A single tryptophan, the only one in its chain, lies in a strand at the binding site of our target, a glyoxalase-like domain-containing protein from Micrococcales.

Target sequence: MPTELVLLSDVEPTSEVMVRAASVDHPLGSFLEYRDGQIRQFVDADGNALLQIYRTRPVSVPREAAAAVQDPPQSFALWTDLAVPYGAPETARALADSIAEAVGGVVRERA

Starting minibinder, 65 residues: MSEELRKRLLNAKSRKEFYRILMEEAKKNPEVFAAVPGVSRDGREVQIEILASFLEWRRRNGILN

A model of the two together, with the target as the first chain:
Amino acid sequence: MPTELVLLSDVEPTSEVMVRAASVDHPLGSFLEYRDGQIRQFVDADGNALLQIYRTRPVSVPREAAAAVQDPPQSFALWTDLAVPYGAPETARALADSIAEAVGGVVRERA
Amino acid sequence: MSEELRKRLLNAKSRKEFYRILMEEAKKNPEVFAAVPGVSRDGREVQIEILASFLEWRRRNGILN
């Protein structure tokens, strides 16, 4: 099954922030948005998916959100679901971690 | 992707069942296989339909925080 990751943060990973973070290792990649920003996607120069990013949502019930991830941080305000493409999970994780660093957040697996 | 597949995905009882249905269809259909989790540009339209179906499935099942 594809690995699902969650970016947990207090600062929104805006499209601009994410593109800047991804440009370090993927300068020839592209950032695509679908369904009014509900689904966002980084692709490499060949058009292969690097990472899929759902729209960021506020956390409404912190204890329930923390229980839904492995090793939750002490606090977080925002939840961004990430989908890892089949076949290149290490690349997707590295990109997710770069985005997390840019917003002072963390990446966790769903519980 | 076919409307029949979309209906089956949206009616899944769990996330595990959603992915099981998707992977079962991918074994039969090269177009669906190419789209499963964004493997190539050639499957991109089907891939987005799959991702959108998963988002709608989560909305129906109250799995967002």

All structures and mutation effects here come from a model's predictions, not from measurements. Each mutant builds on the running best, and its mutations carry forward only if it comes out ahead.

## Mutant 1

Q: Binder R41 rests against target G47, and binder Q47 hydrogen-bonds to target Q41. What do R41H and Q47N do?

A: They are predicted to weaken binding, with no reliable pose. The shorter asparagine may not reach its partner.

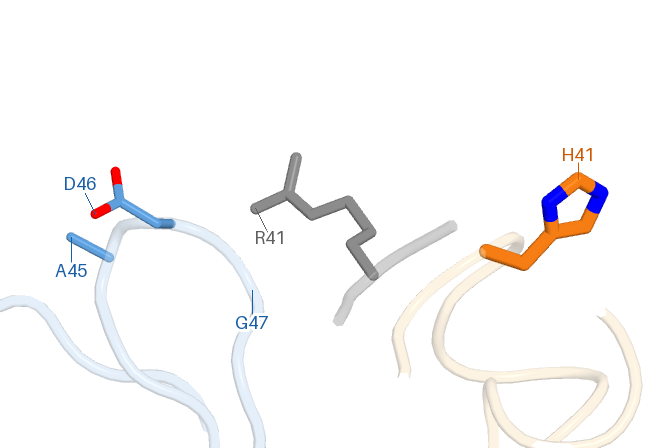
R41H overlaid on the earlier pose near target D46 and G47, with the old side chain gray, the new orange and target residues blue. The close-ups each come from a single predicted structure, whose polar contacts are dashed; the text goes by what most predictions agree on, which may be fewer bonds.

## Mutant 2

Q: Binder V39 touches target Y86, while binder I63 has no steady partner. What about V39Q and I63P?

A: The modelled interaction gets stronger, making this the running best. The pose shifts: Q39 has no steady contact, while P63's backbone hydrogen-bonds to target R57. Binder R15 gains target R110 and A111, and binder L64 gains target E64. Proline may stiffen the tail, though either mutation could be responsible.

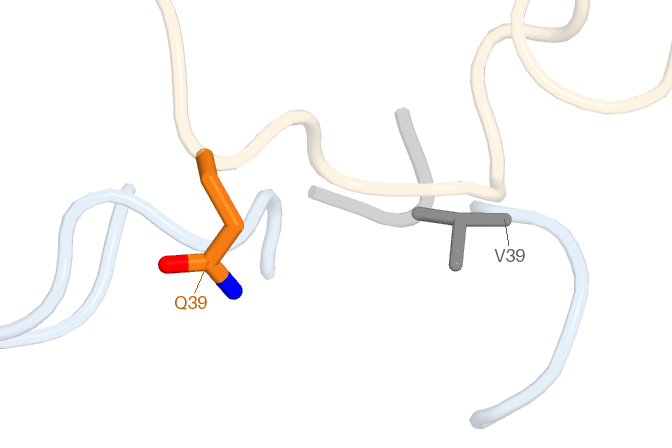
V39Q, with the old binder overlaid on the new pose and no target residue close enough to draw.

## Mutant 3

Q: Binder K16 grazes target M1, A35 meets target Y86, and L55 covers target I39 and Y54. How do K16D, A35E and L55E fare?

A: They come out far behind in the prediction, without a dependable pose. Burying carboxylates against largely nonpolar surfaces is probably costly.

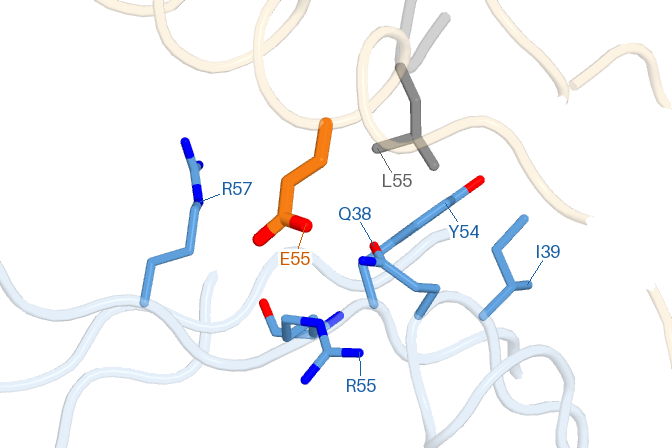
L55E beside target I39, Y54 and R57.

## Mutant 4

Q: Binder I48 contacts target Y34 and I39, and L51 nestles against target I39, Q52 and Y54. What follows from I48V and L51I?

A: The modelled interaction gets much weaker, and placement becomes uncertain. Shortening one side chain and moving the other's branch may spoil a close fit.

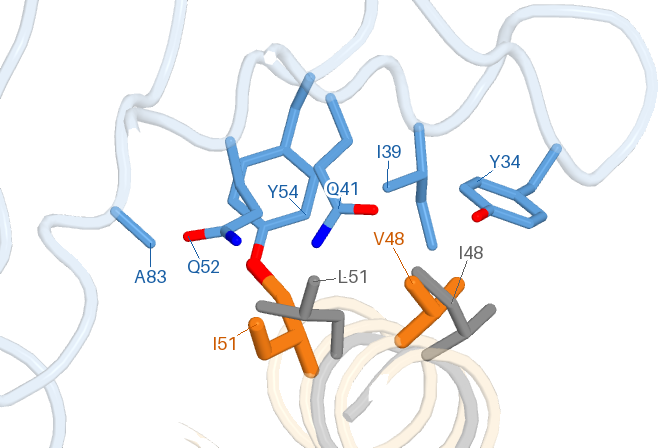
L51I and I48V with target Y34, I39, Q52 and Y54.

## Mutant 5

Q: Binder A35 sits against target Y86, and L55 against target I39 and Y54. What happens with A35W and L55W?

A: The pair is predicted to destabilize the complex greatly. No clear pose emerges, perhaps because the large rings lack room.

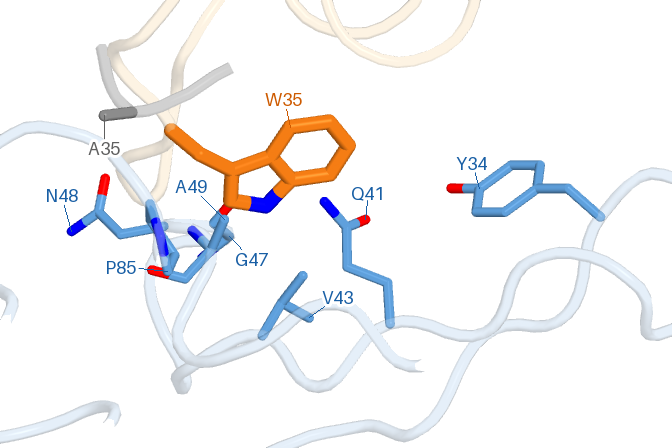
A35W overlaid on the earlier pose near target N48, A49 and P85.

## Mutant 6

Q: Binder Y19 touches target M1, P2 and E4, L55 meets target I39 and Y54, and L64 lies against target E64, A65 and W79. What about Y19A, L55V and L64K?

A: Predicted binding weakens sharply, leaving no trustworthy pose. Lost nonpolar packing is a plausible cause.

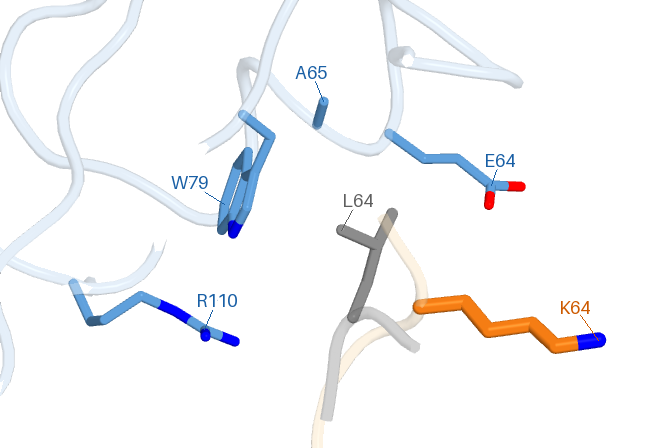
L64K among target E64, A65, W79 and R110.

## Mutant 7

Q: Binder A52 skims target R35 and I39, and P63's backbone bonds to target R57. Where do A52L and P63I land?

A: They fall behind in the prediction, with the pose unresolved. Leucine may crowd the interface, or restoring isoleucine may loosen the tail.

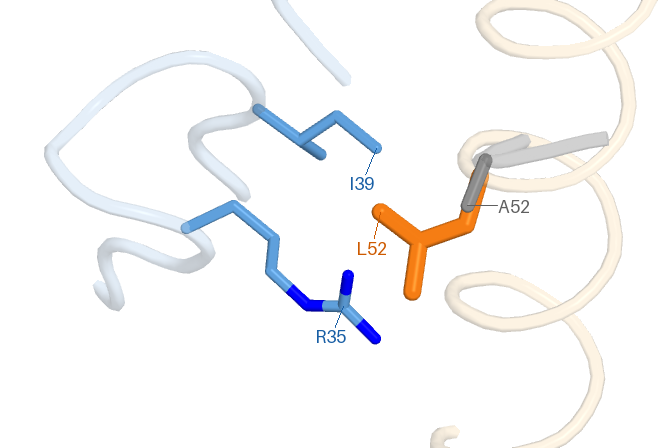
A52L beside target R35 and I39.

## Mutant 8

Q: Binder K16 and N65 brush target M1 and R110 respectively, while R44 touches target L32 and hydrogen-bonds to target G47's backbone. What do K16V, R44I and N65E change?

A: The modelled interaction becomes far weaker. Without a reliable pose, the contacts cannot say why.

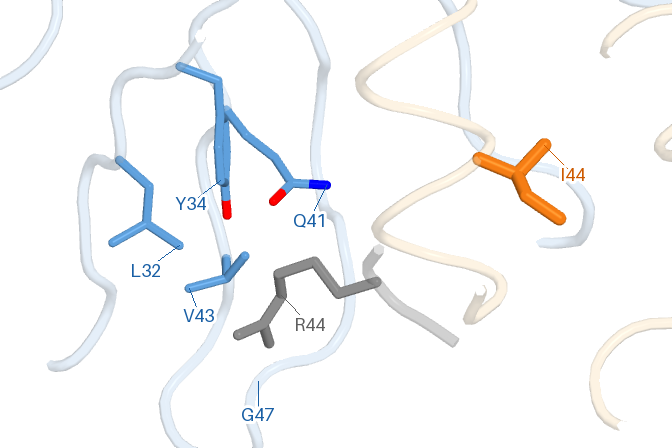
R44I overlaid on the earlier pose near target L32, Y34 and G47.

## Mutant 9

Q: Binder R58 forms a salt bridge with target D81, and L64 contacts target E64, A65 and W79. How do R58Y and L64Y compare?

A: They are predicted to weaken binding severely, and no pose is convincing. Tyrosine cannot replace the salt bridge and may fit poorly beside target W79.

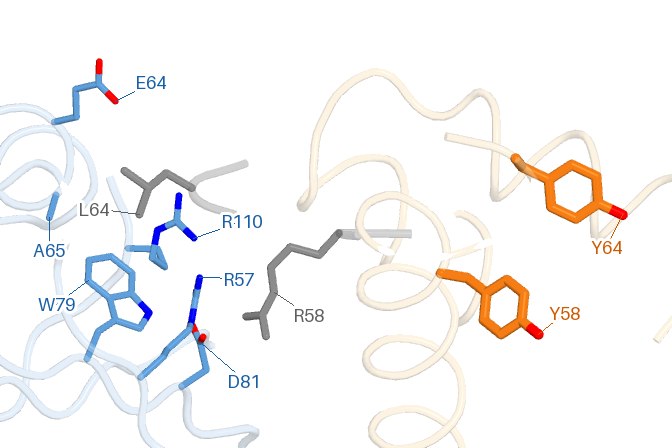
L64Y and R58Y overlaid on the earlier pose near target W79 and D81.

## Mutant 10

Q: Binder R15 pairs with target E4, R44 reaches target L32 and G47, and L64 leans on target W79. What comes of R15A, R44I and L64S?

A: This mutant trails far behind in the prediction, its placement uncertain. Giving up a salt bridge, a hydrogen bond and nonpolar packing together may be too much.

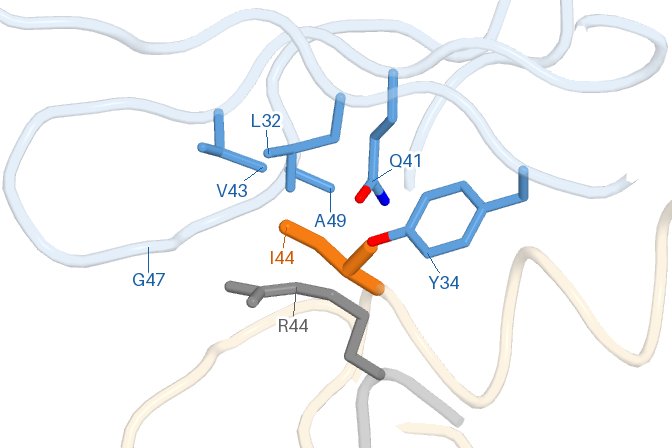
R44I overlaid on the earlier pose beside target L32, Y34 and G47.

## Mutant 11

Q: Binder R15 pairs with target E4 near the like-charged target R110, A35 touches target Y86, and P63 bonds to target R57. What about R15Y, A35L and P63D?

A: Predicted binding is about unchanged, so the running best stays. Y15 contacts target T3 and R110, L35 meets target A49, and D63 keeps the backbone bond while adding a salt bridge to target R110. Binder Y19 and L64 lose some contacts, so gains and losses may cancel.

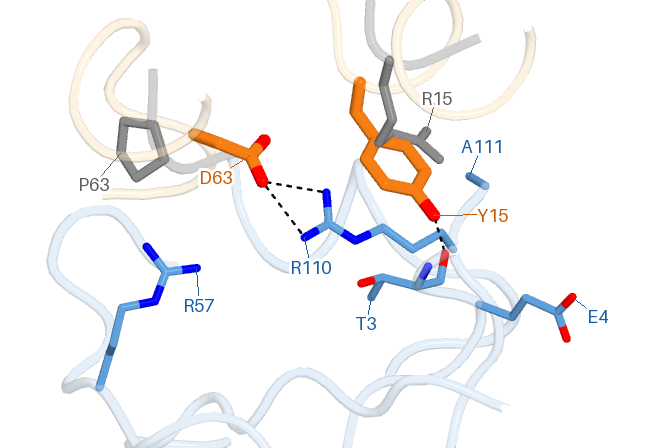
R15Y and P63D with target T3, E4, R57 and R110.

## Mutant 12

Q: Binder K16 just reaches target M1, and I48 presses against target Y34 and I39. What do K16F and I48M do?

A: They are predicted to destabilize the complex, with no settled pose. Flexible methionine may fill the space less neatly than isoleucine.

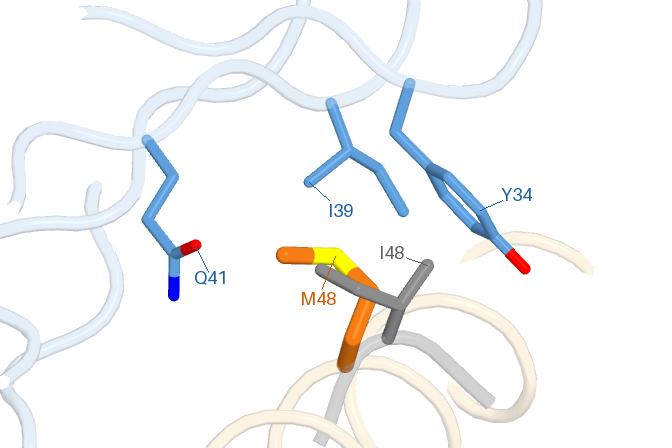
I48M beside target Y34, I39 and Q41.

## Mutant 13

Q: Binder R44 contacts target L32 and G47, and L51 sits among target I39, Q52 and Y54. How do R44M and L51F fare?

A: The modelled interaction weakens greatly and lacks a dependable pose. Phenylalanine may be too bulky for leucine's place.

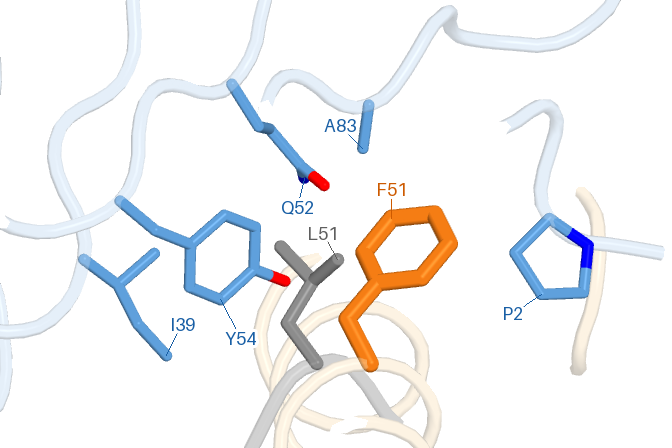
L51F among target I39, Q52 and Y54.

## Mutant 14

Q: Binder A35 meets target Y86, I48 meets target Y34 and I39, and L64 touches target W79 while its backbone bonds to target R110. What follows from A35G, I48L and L64P?

A: The prediction puts them far behind, without a clear pose. Glycine may loosen its helix, leucine alter the fit, or proline distort the tail.

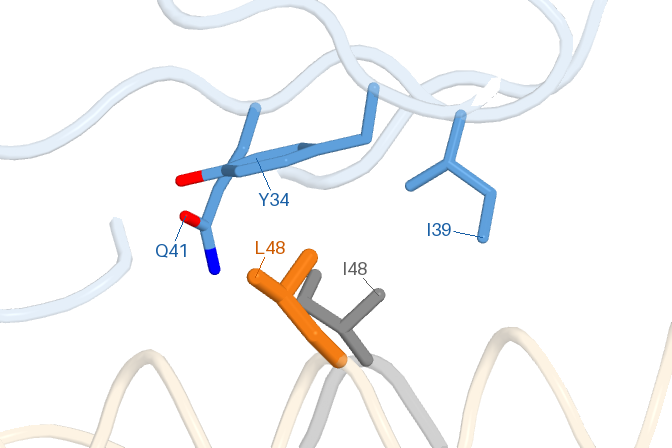
I48L near target Y34, I39 and Q41.

## Mutant 15

Q: Binder R44, R58 and P63 make polar contacts with target G47, D81 and R57 respectively. What happens with R44V, R58A and P63I?

A: Binding is predicted to weaken markedly, and the pose is uncertain. Losing the salt bridge to target D81 may contribute, as in mutant 9.

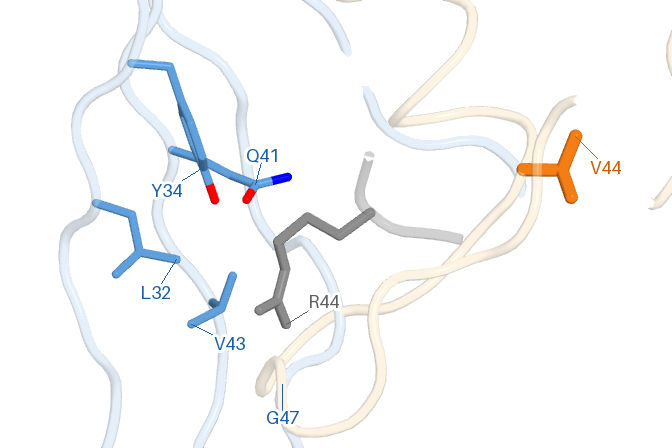
R44V overlaid on the earlier pose near target L32, Y34 and G47.

## Mutant 16

Q: Binder P37 grazes target N48, R44 contacts target L32 and G47, and L55 covers target I39 and Y54. Where do P37A, R44P and L55A land?

A: They come out far ahead in the prediction and join the running best. A37 brushes target P85 and Y86, P44 rests on target Y34, and A55 retains target Y54. Binder F33 now touches target Y86, while binder V36 and G38 form backbone-to-backbone hydrogen bonds with target Y86 and A49 respectively.

Removing one proline may free the backbone to pair, while the new one may steady its helix's start. Alanine may allow a closer approach than the larger replacements tried at 55. No mutant separates these effects.

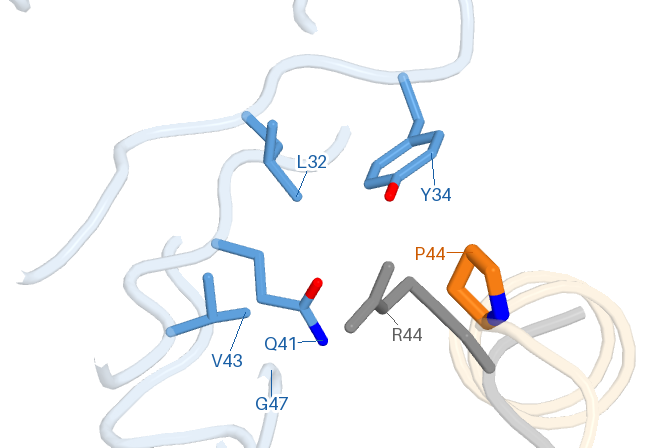
R44P beside target L32, Y34 and G47.

## Mutant 17

Q: Binder Y19 touches target M1 and P2 and hydrogen-bonds to target E4, while N65's backbone bonds to target R110. What about Y19L and N65Q?

A: They are predicted to strengthen binding and are kept. L19 lies against target P2 and E4 without the hydrogen bond, and Q65 preserves the backbone bond. Binder R58 settles onto target Y54 and D81, leaving target E4 and the like-charged R110. That rearrangement may explain the gain.

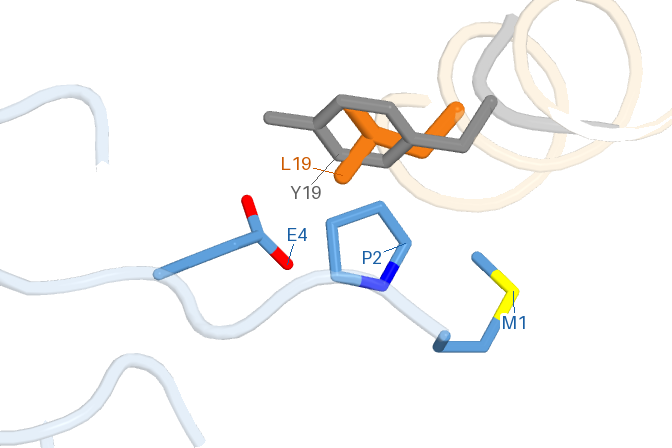
Y19L with target M1, P2 and E4.

## What the predictions favor

Mutant 17 is the overall best, far ahead of the start in the prediction. It carries Y19L, P37A, V39Q, R44P, L55A, I63P and N65Q.

Final sequence: MSEELRKRLLNAKSRKEFLRILMEEAKKNPEVFAAVAGQSRDGPEVQIEILASFAEWRRRNGPLQ

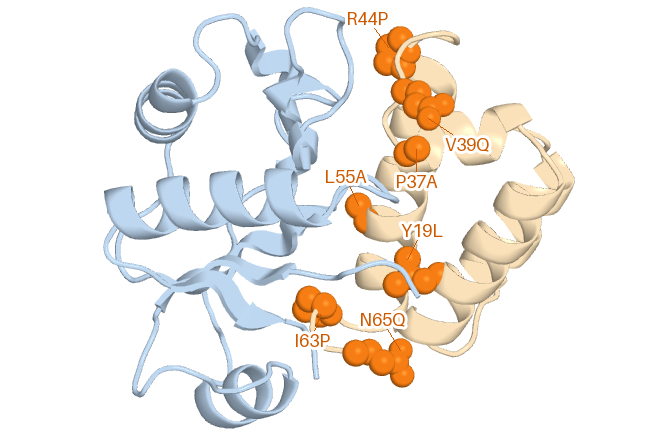
The final complex, with the target pale blue, the binder pale orange and side chains that differ from the start as orange spheres.

Because mutations always come in groups, single-position preferences are inferences. The predictions favor closely fitting aliphatic side chains: binder I48 and L51 over target Y34, I39 and Y54, binder L64 against target W79, and binder L19 by target P2. Around them, they favor binder R58 pairing with target D81, Q47 reaching target Q41, and a backbone at 36 to 38 free to bond with target Y86 and A49. Binder R15 pairs with target E4, though it appears replaceable alongside other changes.

The favored binder also has prolines at 44 and 63 and alanine at 55. It avoids acidic or very bulky residues at 35 and 55, even conservative swaps at 48 and 51, and the loss of R58 or L64.